The site on the glycerol operon regulatory protein of Paenibacillus larvae posed a mixed chemical problem. It combined basic side chains, which are costly to bury without a polar partner, with aromatic and aliphatic surfaces that offer nonpolar packing. A nanobody had to accommodate both with its binding loops.

Target sequence: MTKVVDNMLKTLEKSLDLLEHFTEETPSWGVRELAKKMGLSHSIVYRILATYKKRGYLRQNPDTKKYELGLKFWGFGRLVQVG

Starting nanobody: QVQLVESGGGLVQAGGSLRLSCAASGNLADLLAMGWYRQTPGSQRELVATIDNEDGKFAGNTNYVDSVKGRFTISGDNAKNTVYLQMSSLKPEDTAVYYCNLRKFDPSRGDPYNYWGQGTQVTVSS

Predicted structure:
Amino acid sequence: MTKVVDNMLKTLEKSLDLLEHFTEETPSWGVRELAKKMGLSHSIVYRILATYKKRGYLRQNPDTKKYELGLKFWGFGRLVQVG
Amino acid sequence: QVQLVESGGGLVQAGGSLRLSCAASGNLADLLAMGWYRQTPGSQRELVATIDNEDGKFAGNTNYVDSVKGRFTISGDNAKNTVYLQMSSLKPEDTAVYYCNLRKFDPSRGDPYNYWGQGTQVTVSS
Repeated sequence: MTKVVDNMLKTLEKSLDLLEHFTEETPSWGVRELAKKMGLSHSIVYRILATYKKRGYLRQNPDTKKYELGLKFWGFGRLVQVG
Repeated sequence: QVQLVESGGGLVQAGGSLRLSCAASGNLADLLAMGWYRQTPGSQRELVATIDNEDGKFAGNTNYVDSVKGRFTISGDNAKNTVYLQMSSLKPEDTAVYYCNLRKFDPSRGDPYNYWGQGTQVTVSS
């Protein structure tokens, strides 16, 4: 494996790391809060959250603008459970 | 806060080319994308092309409406904070007012905000 291949996966790694911040203790996050927590720019965090929202993995409260896990993850959980 | 200066519009015959420019200045923190929309009288403003800005660089994804794919190219100049729309093989149906758009994340809103230029007329005669 070369460093070029590792660099191509950086955005995926950040996107996966971001999901791990959604917990029972903190089930929702705004862009500003999460960017501060992860040490990333607002634009990077917004872009990741918006991508997850577009694909149905996260949902955004229209009043608070905070994001939370969407129902697609429940579907994946059922597949893991039966497999 | 953000100022957009458009140039390059005008009258051109079908099959011809034009290059639009949009220079951005002011508070460009958290810039997400720049691009071009167009509008004809009686219609809604439609997306033409966008280019993503990642960490202050126009090196991200581009997106085009289907009707201009292969004919129009969006590009950016990081040093000048300027985006260009190269329009080739122009058709009369490309006639419209073209608006520069700048999209940035606004922390106080918790969402992106859009800035618009004044618009530049492109007229393609047959």

The effect of each sequence change was inferred from modelling, so all structures and outcomes were computed rather than measured. Residues are numbered sequentially along each chain, not by an antibody scheme.

The starting design was the first lead. Its CDR1 met the target's helical residues H42, S43, Y46 and R47, and its CDR2 met R47. CDR3 reached V31, H42 and Y46, along with the strand residues Q60 and K65.

## Mutant 1: D55G and R103G

Binder D55, in CDR2, grazed target S41 and I44, while R103, in CDR3, hydrogen-bonded to target Y46. With both replaced by glycine, the binder was predicted to underperform the current lead by a wide margin. No reliable pose emerged. Losing the Y46 bond or loosening the loops could have been responsible, but the edits were not separated.

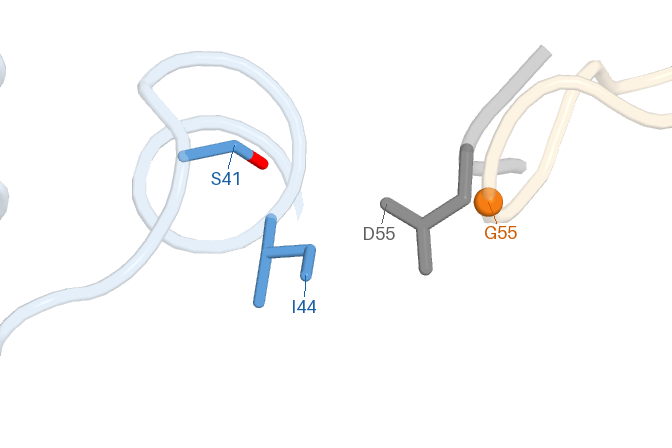
D55G on the earlier design's pose near target S41 and I44, with old side chains gray, new ones orange and target residues blue. In every panel, a dashed line is a polar contact in that particular model; the text goes by what most predictions agree on, which may be fewer bonds.

## Mutant 2: D111N

In CDR3, D111 hydrogen-bonded to target Q60 and lay against K65, forming a salt bridge. The binder bearing D111N was modelled to engage the target far less tightly than the current lead. It could not be placed with confidence. Asparagine keeps the size of aspartate without its charge, which suggested that the pairing with K65 mattered.

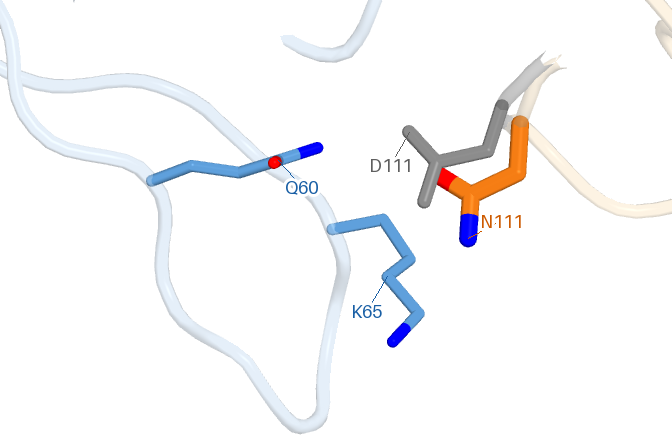
D111N with target Q60 and K65.

## Mutant 3: E54I

E54, in CDR2, made only glancing contact with target R47. Given E54I, the variant was expected to surpass the current lead, and it was carried forward. Isoleucine also barely reached R47, but binder L32 now packed against that arginine. Any benefit was probably indirect, through a small adjustment of the neighboring loops.

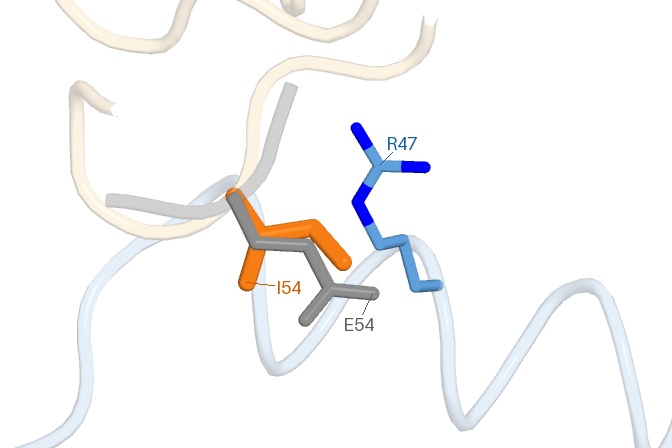
E54I with target R47.

## Mutant 4: G110D and N114D

Both positions lay in CDR3, where G110 skirted target Q60 and K65 and N114 had no persistent contact. The binder with G110D and N114D was a stronger predicted hit than the current lead and replaced it.

D110 packed against target G30 and V31 and hydrogen-bonded to the backbone of V31 and R32. D114 stayed unengaged, and binder R103 lost its bond to Y46. A carboxylate suits the exposed backbone amides where a loop enters a helix, making D110 a plausible contributor, although neither edit was tested alone.

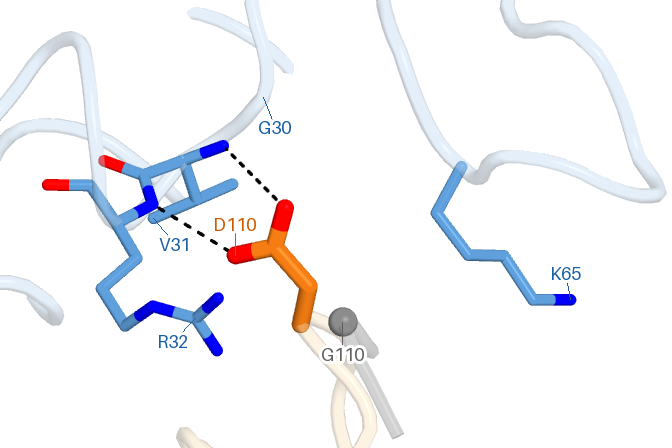
G110D with target G30, V31, R32 and K65.

## Mutant 5: N53H

N53, in CDR2, formed a backbone hydrogen bond with target R47. The N53H binder was predicted to perform about like the current lead, which was retained. Histidine kept the bond, as expected for a contact that depends little on the side chain.

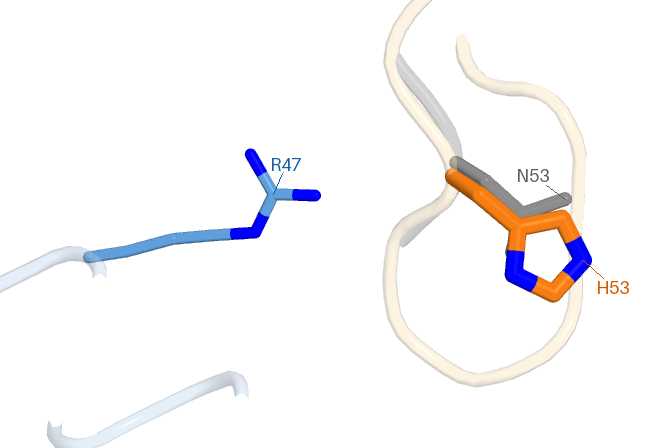
N53H with target R47.

## Mutant 6: L32N

L32, in CDR1, nestled against target S43 and Y46 and made a backbone hydrogen bond with R47. With L32N, computed binding was far weaker than for the current lead. The model found no dependable arrangement. A polar amide was probably a poor substitute for leucine against the tyrosine ring and adjoining helix surface.

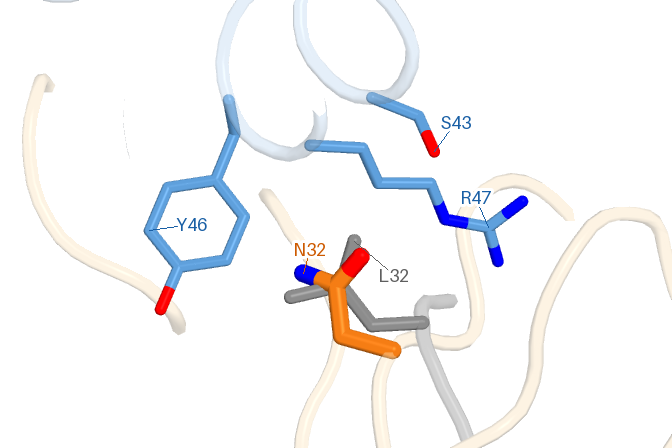
L32N with target S43, Y46 and R47.

## Mutant 7: D110T

Binder D110 rested on target G30 and V31 and bonded to the backbone of V31 and R32. Given D110T, the variant was expected to fall far short of the current lead. Its placement was uncertain. Threonine lacks the carboxylate, but so did the glycine of earlier leads, so its branching near the backbone may also have been unfavorable.

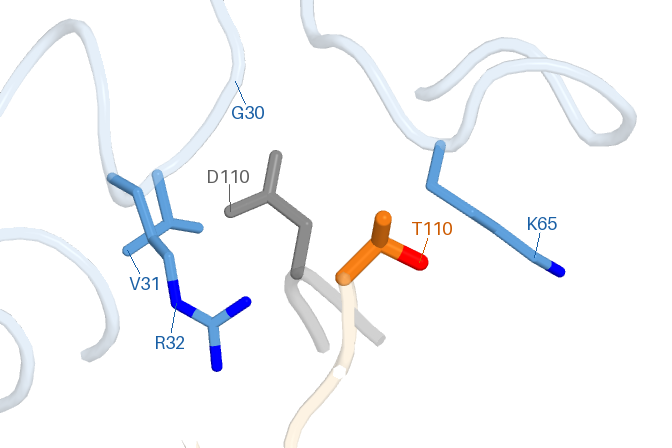
D110T with target G30, V31, R32 and K65.

## Mutant 8: R109G and D111E

In CDR3, R109 brushed target K65, while D111 engaged both Q60 and K65. The binder with R109G and D111E was a much weaker predicted hit than the current lead.

E111 kept the packing and salt bridge with K65 but not the Q60 bond, and G109 lay marginally against target R32. Binder D30 gained a bond to the H42 backbone, whereas P107 lost its packing on H42 and D110 its packing on V31. The longer acid, the flexible glycine or both may have shifted CDR3. Preserving the charge pair was not enough.

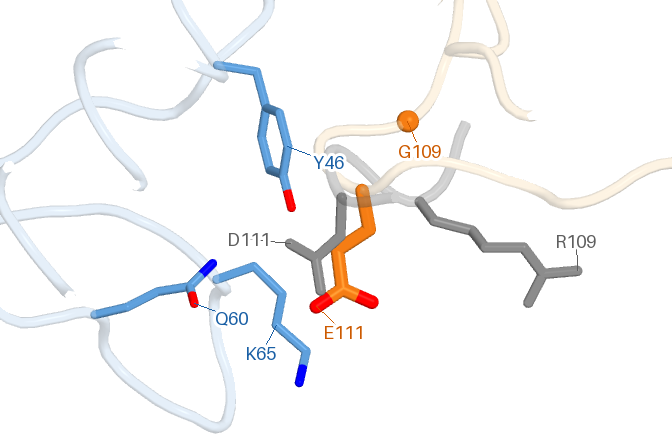
D111E and R109G with target Y46, Q60 and K65.

## Mutant 9: N53F and P112I

Binder N53 made the backbone bond with target R47, and P112, in CDR3, lay against Y46. With N53F and P112I, the binder was predicted to underperform the current lead. Both replacements preserved those contacts, but D110 no longer packed on V31. Extra bulk may have displaced CDR3, although the effect could not be assigned to either edit.

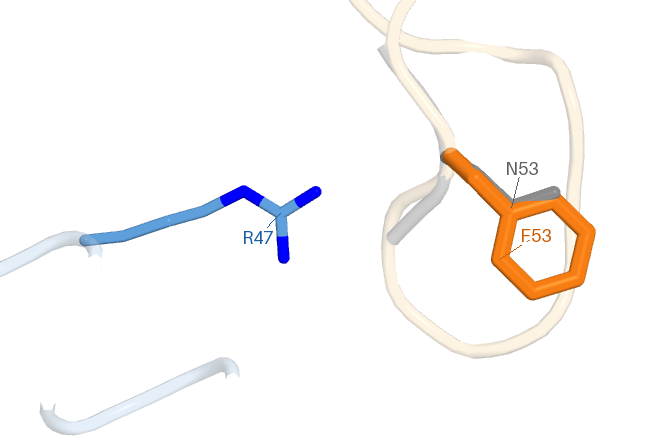
N53F with target R47.

## Mutant 10: D30T

D30, in CDR1, packed against target H42 and hydrogen-bonded to it. The binder bearing D30T was modelled to engage the target much less tightly than the current lead. No convincing pose was obtained. Threonine's short, neutral side chain probably could not reproduce the carboxylate's bond to the imidazole.

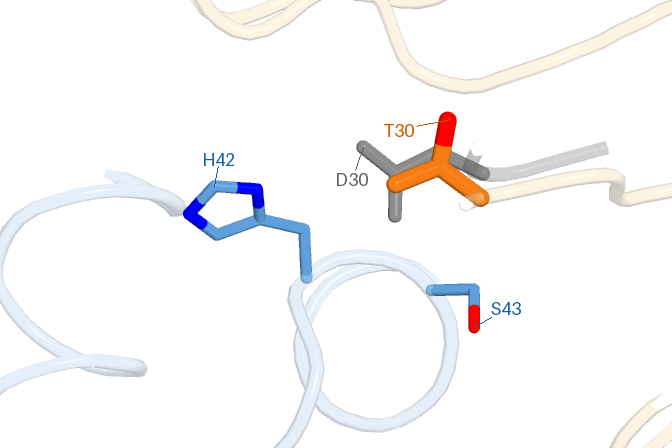
D30T with target H42 and S43.

## Mutant 11: F105N and D110N

F105, in CDR3, contacted target V31, H42 and Y46, while D110 held the backbone of V31 and R32. Given F105N and D110N, the variant was expected to bind far more weakly than the current lead. The complex could not be modelled confidently. The edits removed a bridging aromatic ring and a negative charge together, and either loss might have sufficed.

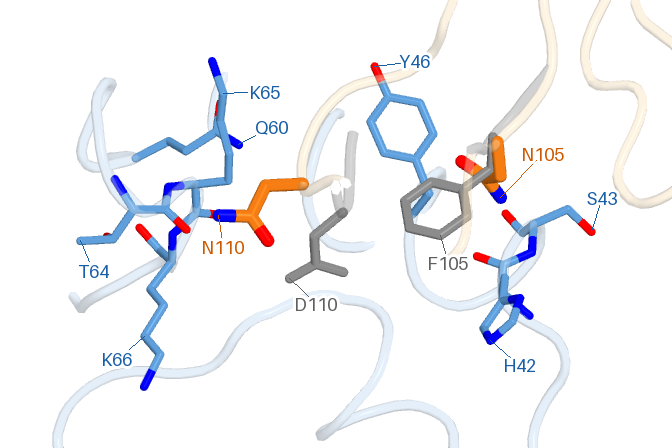
D110N and F105N on the earlier design's pose, with target H42, S43, Y46, Q60, T64, K65 and K66.

## Mutant 12: D110V

This edit replaced the aspartate bonded to the backbone of target V31 and R32. The D110V binder was a far weaker predicted hit than the current lead. It had no well-defined pose. Valine branches like threonine and offers no side-chain hydrogen bonds, consistent with a position that tolerated glycine but suited a small, unbranched acid.

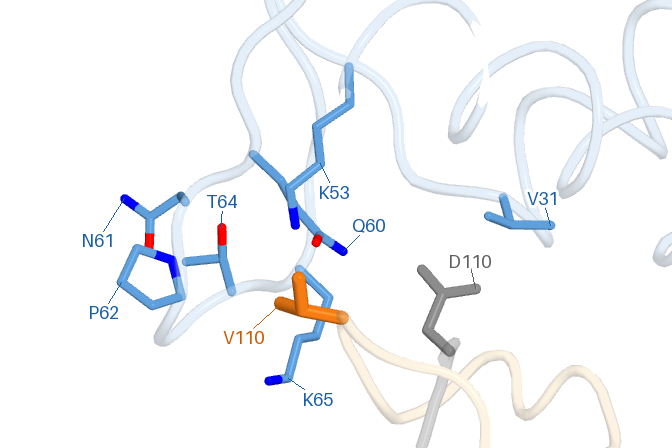
D110V on the earlier design's pose, with target V31, K53, Q60, N61, P62, T64 and K65.

## Mutant 13: L32F and D52G

Binder L32 sat against target S43 and Y46 and bonded through the backbone with R47. D52, in CDR2, had formed a salt bridge with R47 in the starting design but now hardly touched it. With L32F and D52G, the binder was predicted to fare much worse than the current lead. No trustworthy pose resulted. Phenylalanine may have crowded the helix, or glycine may have loosened CDR2.

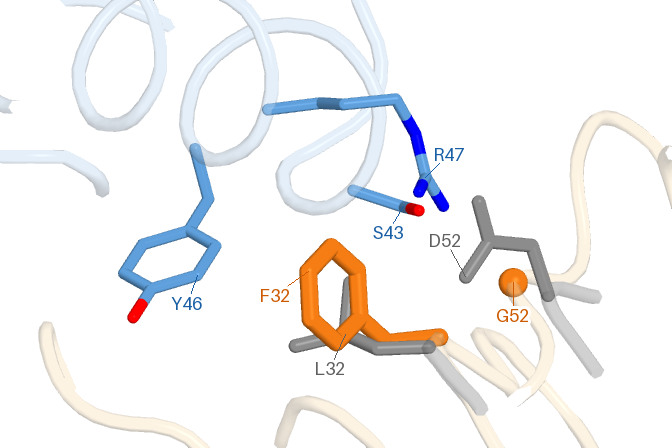
L32F and D52G with target S43, Y46 and R47.

## Mutant 14: D30H

Binder D30 supplied both packing and a hydrogen bond to target H42. The binder bearing D30H was modelled to engage the target less tightly than the current lead. Histidine retained the packing but lost the bond. Together with the larger penalty for threonine, this suggested that packing only partly compensated for losing the carboxylate.

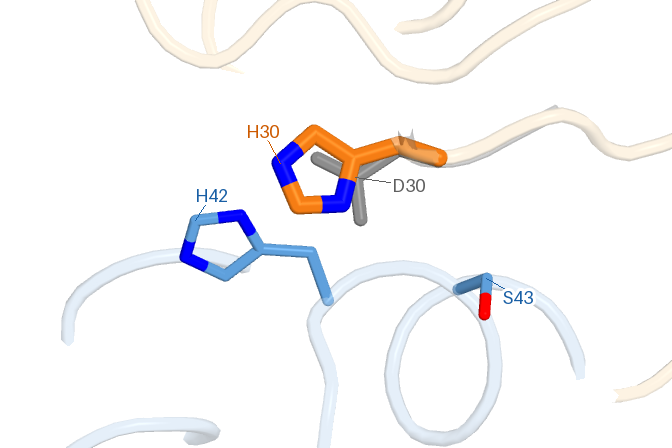
D30H with target H42 and S43.

## Mutant 15: I54Q

Binder I54 lay at the fringe of target R47. Given I54Q, the variant was expected to roughly equal the current lead, and isoleucine was kept. Glutamine made similarly marginal contact. The earlier gain may therefore have come from removing glutamate rather than adding a hydrophobic group, although the contacts did not explain why an acid near arginine would be disfavored.

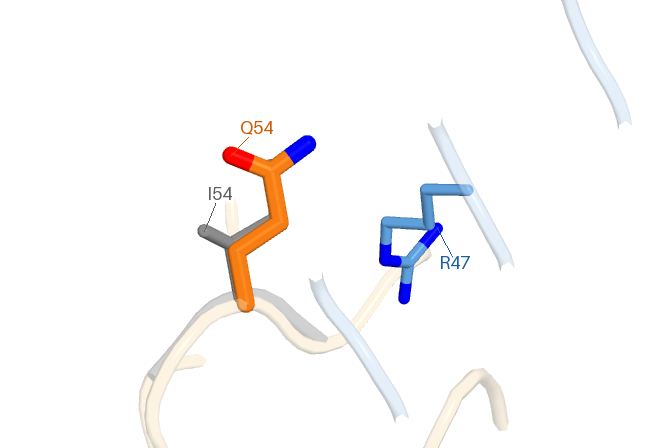
I54Q with target R47.

## Mutant 16: P112A

P112, in CDR3, packed against target Y46. The P112A binder was a stronger predicted hit than the current lead and took its place.

Alanine preserved the Y46 contact, binder R103 regained its hydrogen bond to Y46, and both F105 and D110 gained packing against target R32. Replacing proline's ring with a methyl group may have let CDR3 settle closer. The larger isoleucine had accompanied a predicted decline, though only alongside N53F.

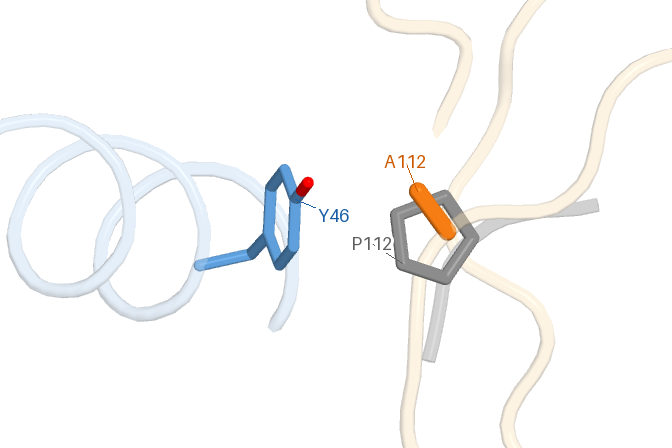
P112A with target Y46.

## Mutant 17: R103Y

Binder R103 was hydrogen-bonded to target Y46. With R103Y, the binder was predicted to underperform the current lead severely. Tyrosine still bonded to Y46, so the contacts did not account for the loss. Arginine's charge or flexibility may have helped organize CDR3.

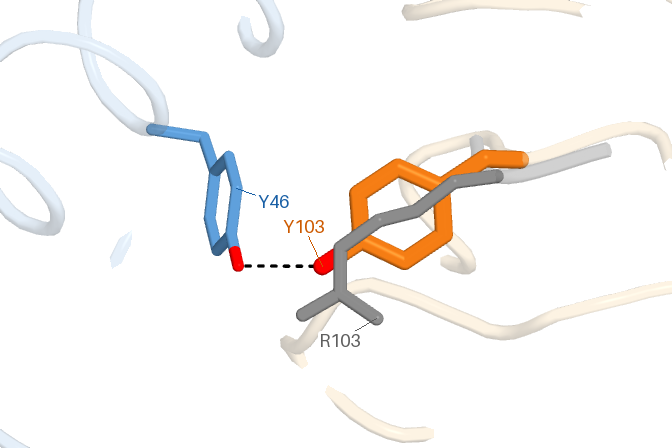
R103Y with target Y46.

## Final design and site preferences

The best design was mutant 16, which carried E54I, G110D, P112A and N114D. It was predicted to bind far better than the starting nanobody, with moderate confidence in the modelled interface.

Final sequence: QVQLVESGGGLVQAGGSLRLSCAASGNLADLLAMGWYRQTPGSQRELVATIDNIDGKFAGNTNYVDSVKGRFTISGDNAKNTVYLQMSSLKPEDTAVYYCNLRKFDPSRDDAYDYWGQGTQVTVSS

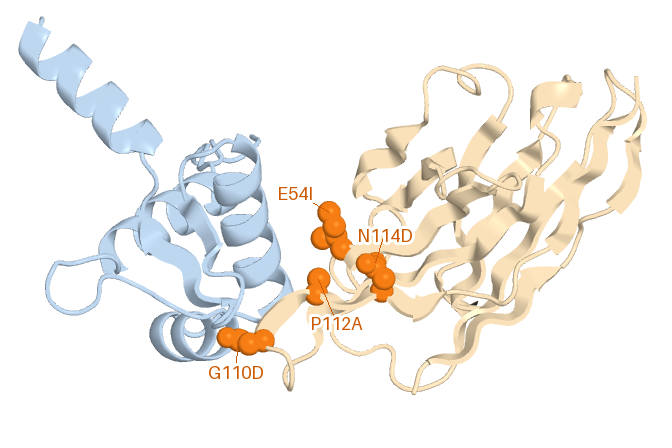
The final complex, with the target pale blue, the binder pale orange and side chains that differ from the start as orange spheres.

The predictions favored aspartate at three binder positions. D30 hydrogen-bonded to target H42, D111 paired with K65, and D110 bound the backbone of V31 and R32 while also forming a salt bridge with R32 in the final model.

Around target Y46, they favored nonpolar packing from binder L32 and a small A112, with arginine retained at 103. F105 spanned target V31, R32, H42 and Y46, although its contribution was never isolated. Binder P107 added packing on H42 and a backbone bond with R32. The CDR2 edge near target R47 was more permissive, accepting asparagine or histidine at 53 and isoleucine or glutamine at 54.

The predictions argued against neutral replacements for the three aspartates, especially branched ones at 30 and 110, and against asparagine at 32, glutamate at 54 and tyrosine at 103. Added bulk at 32 or 112, a longer acid at 111 and new loop glycines also warranted caution, though each was seen only in paired edits.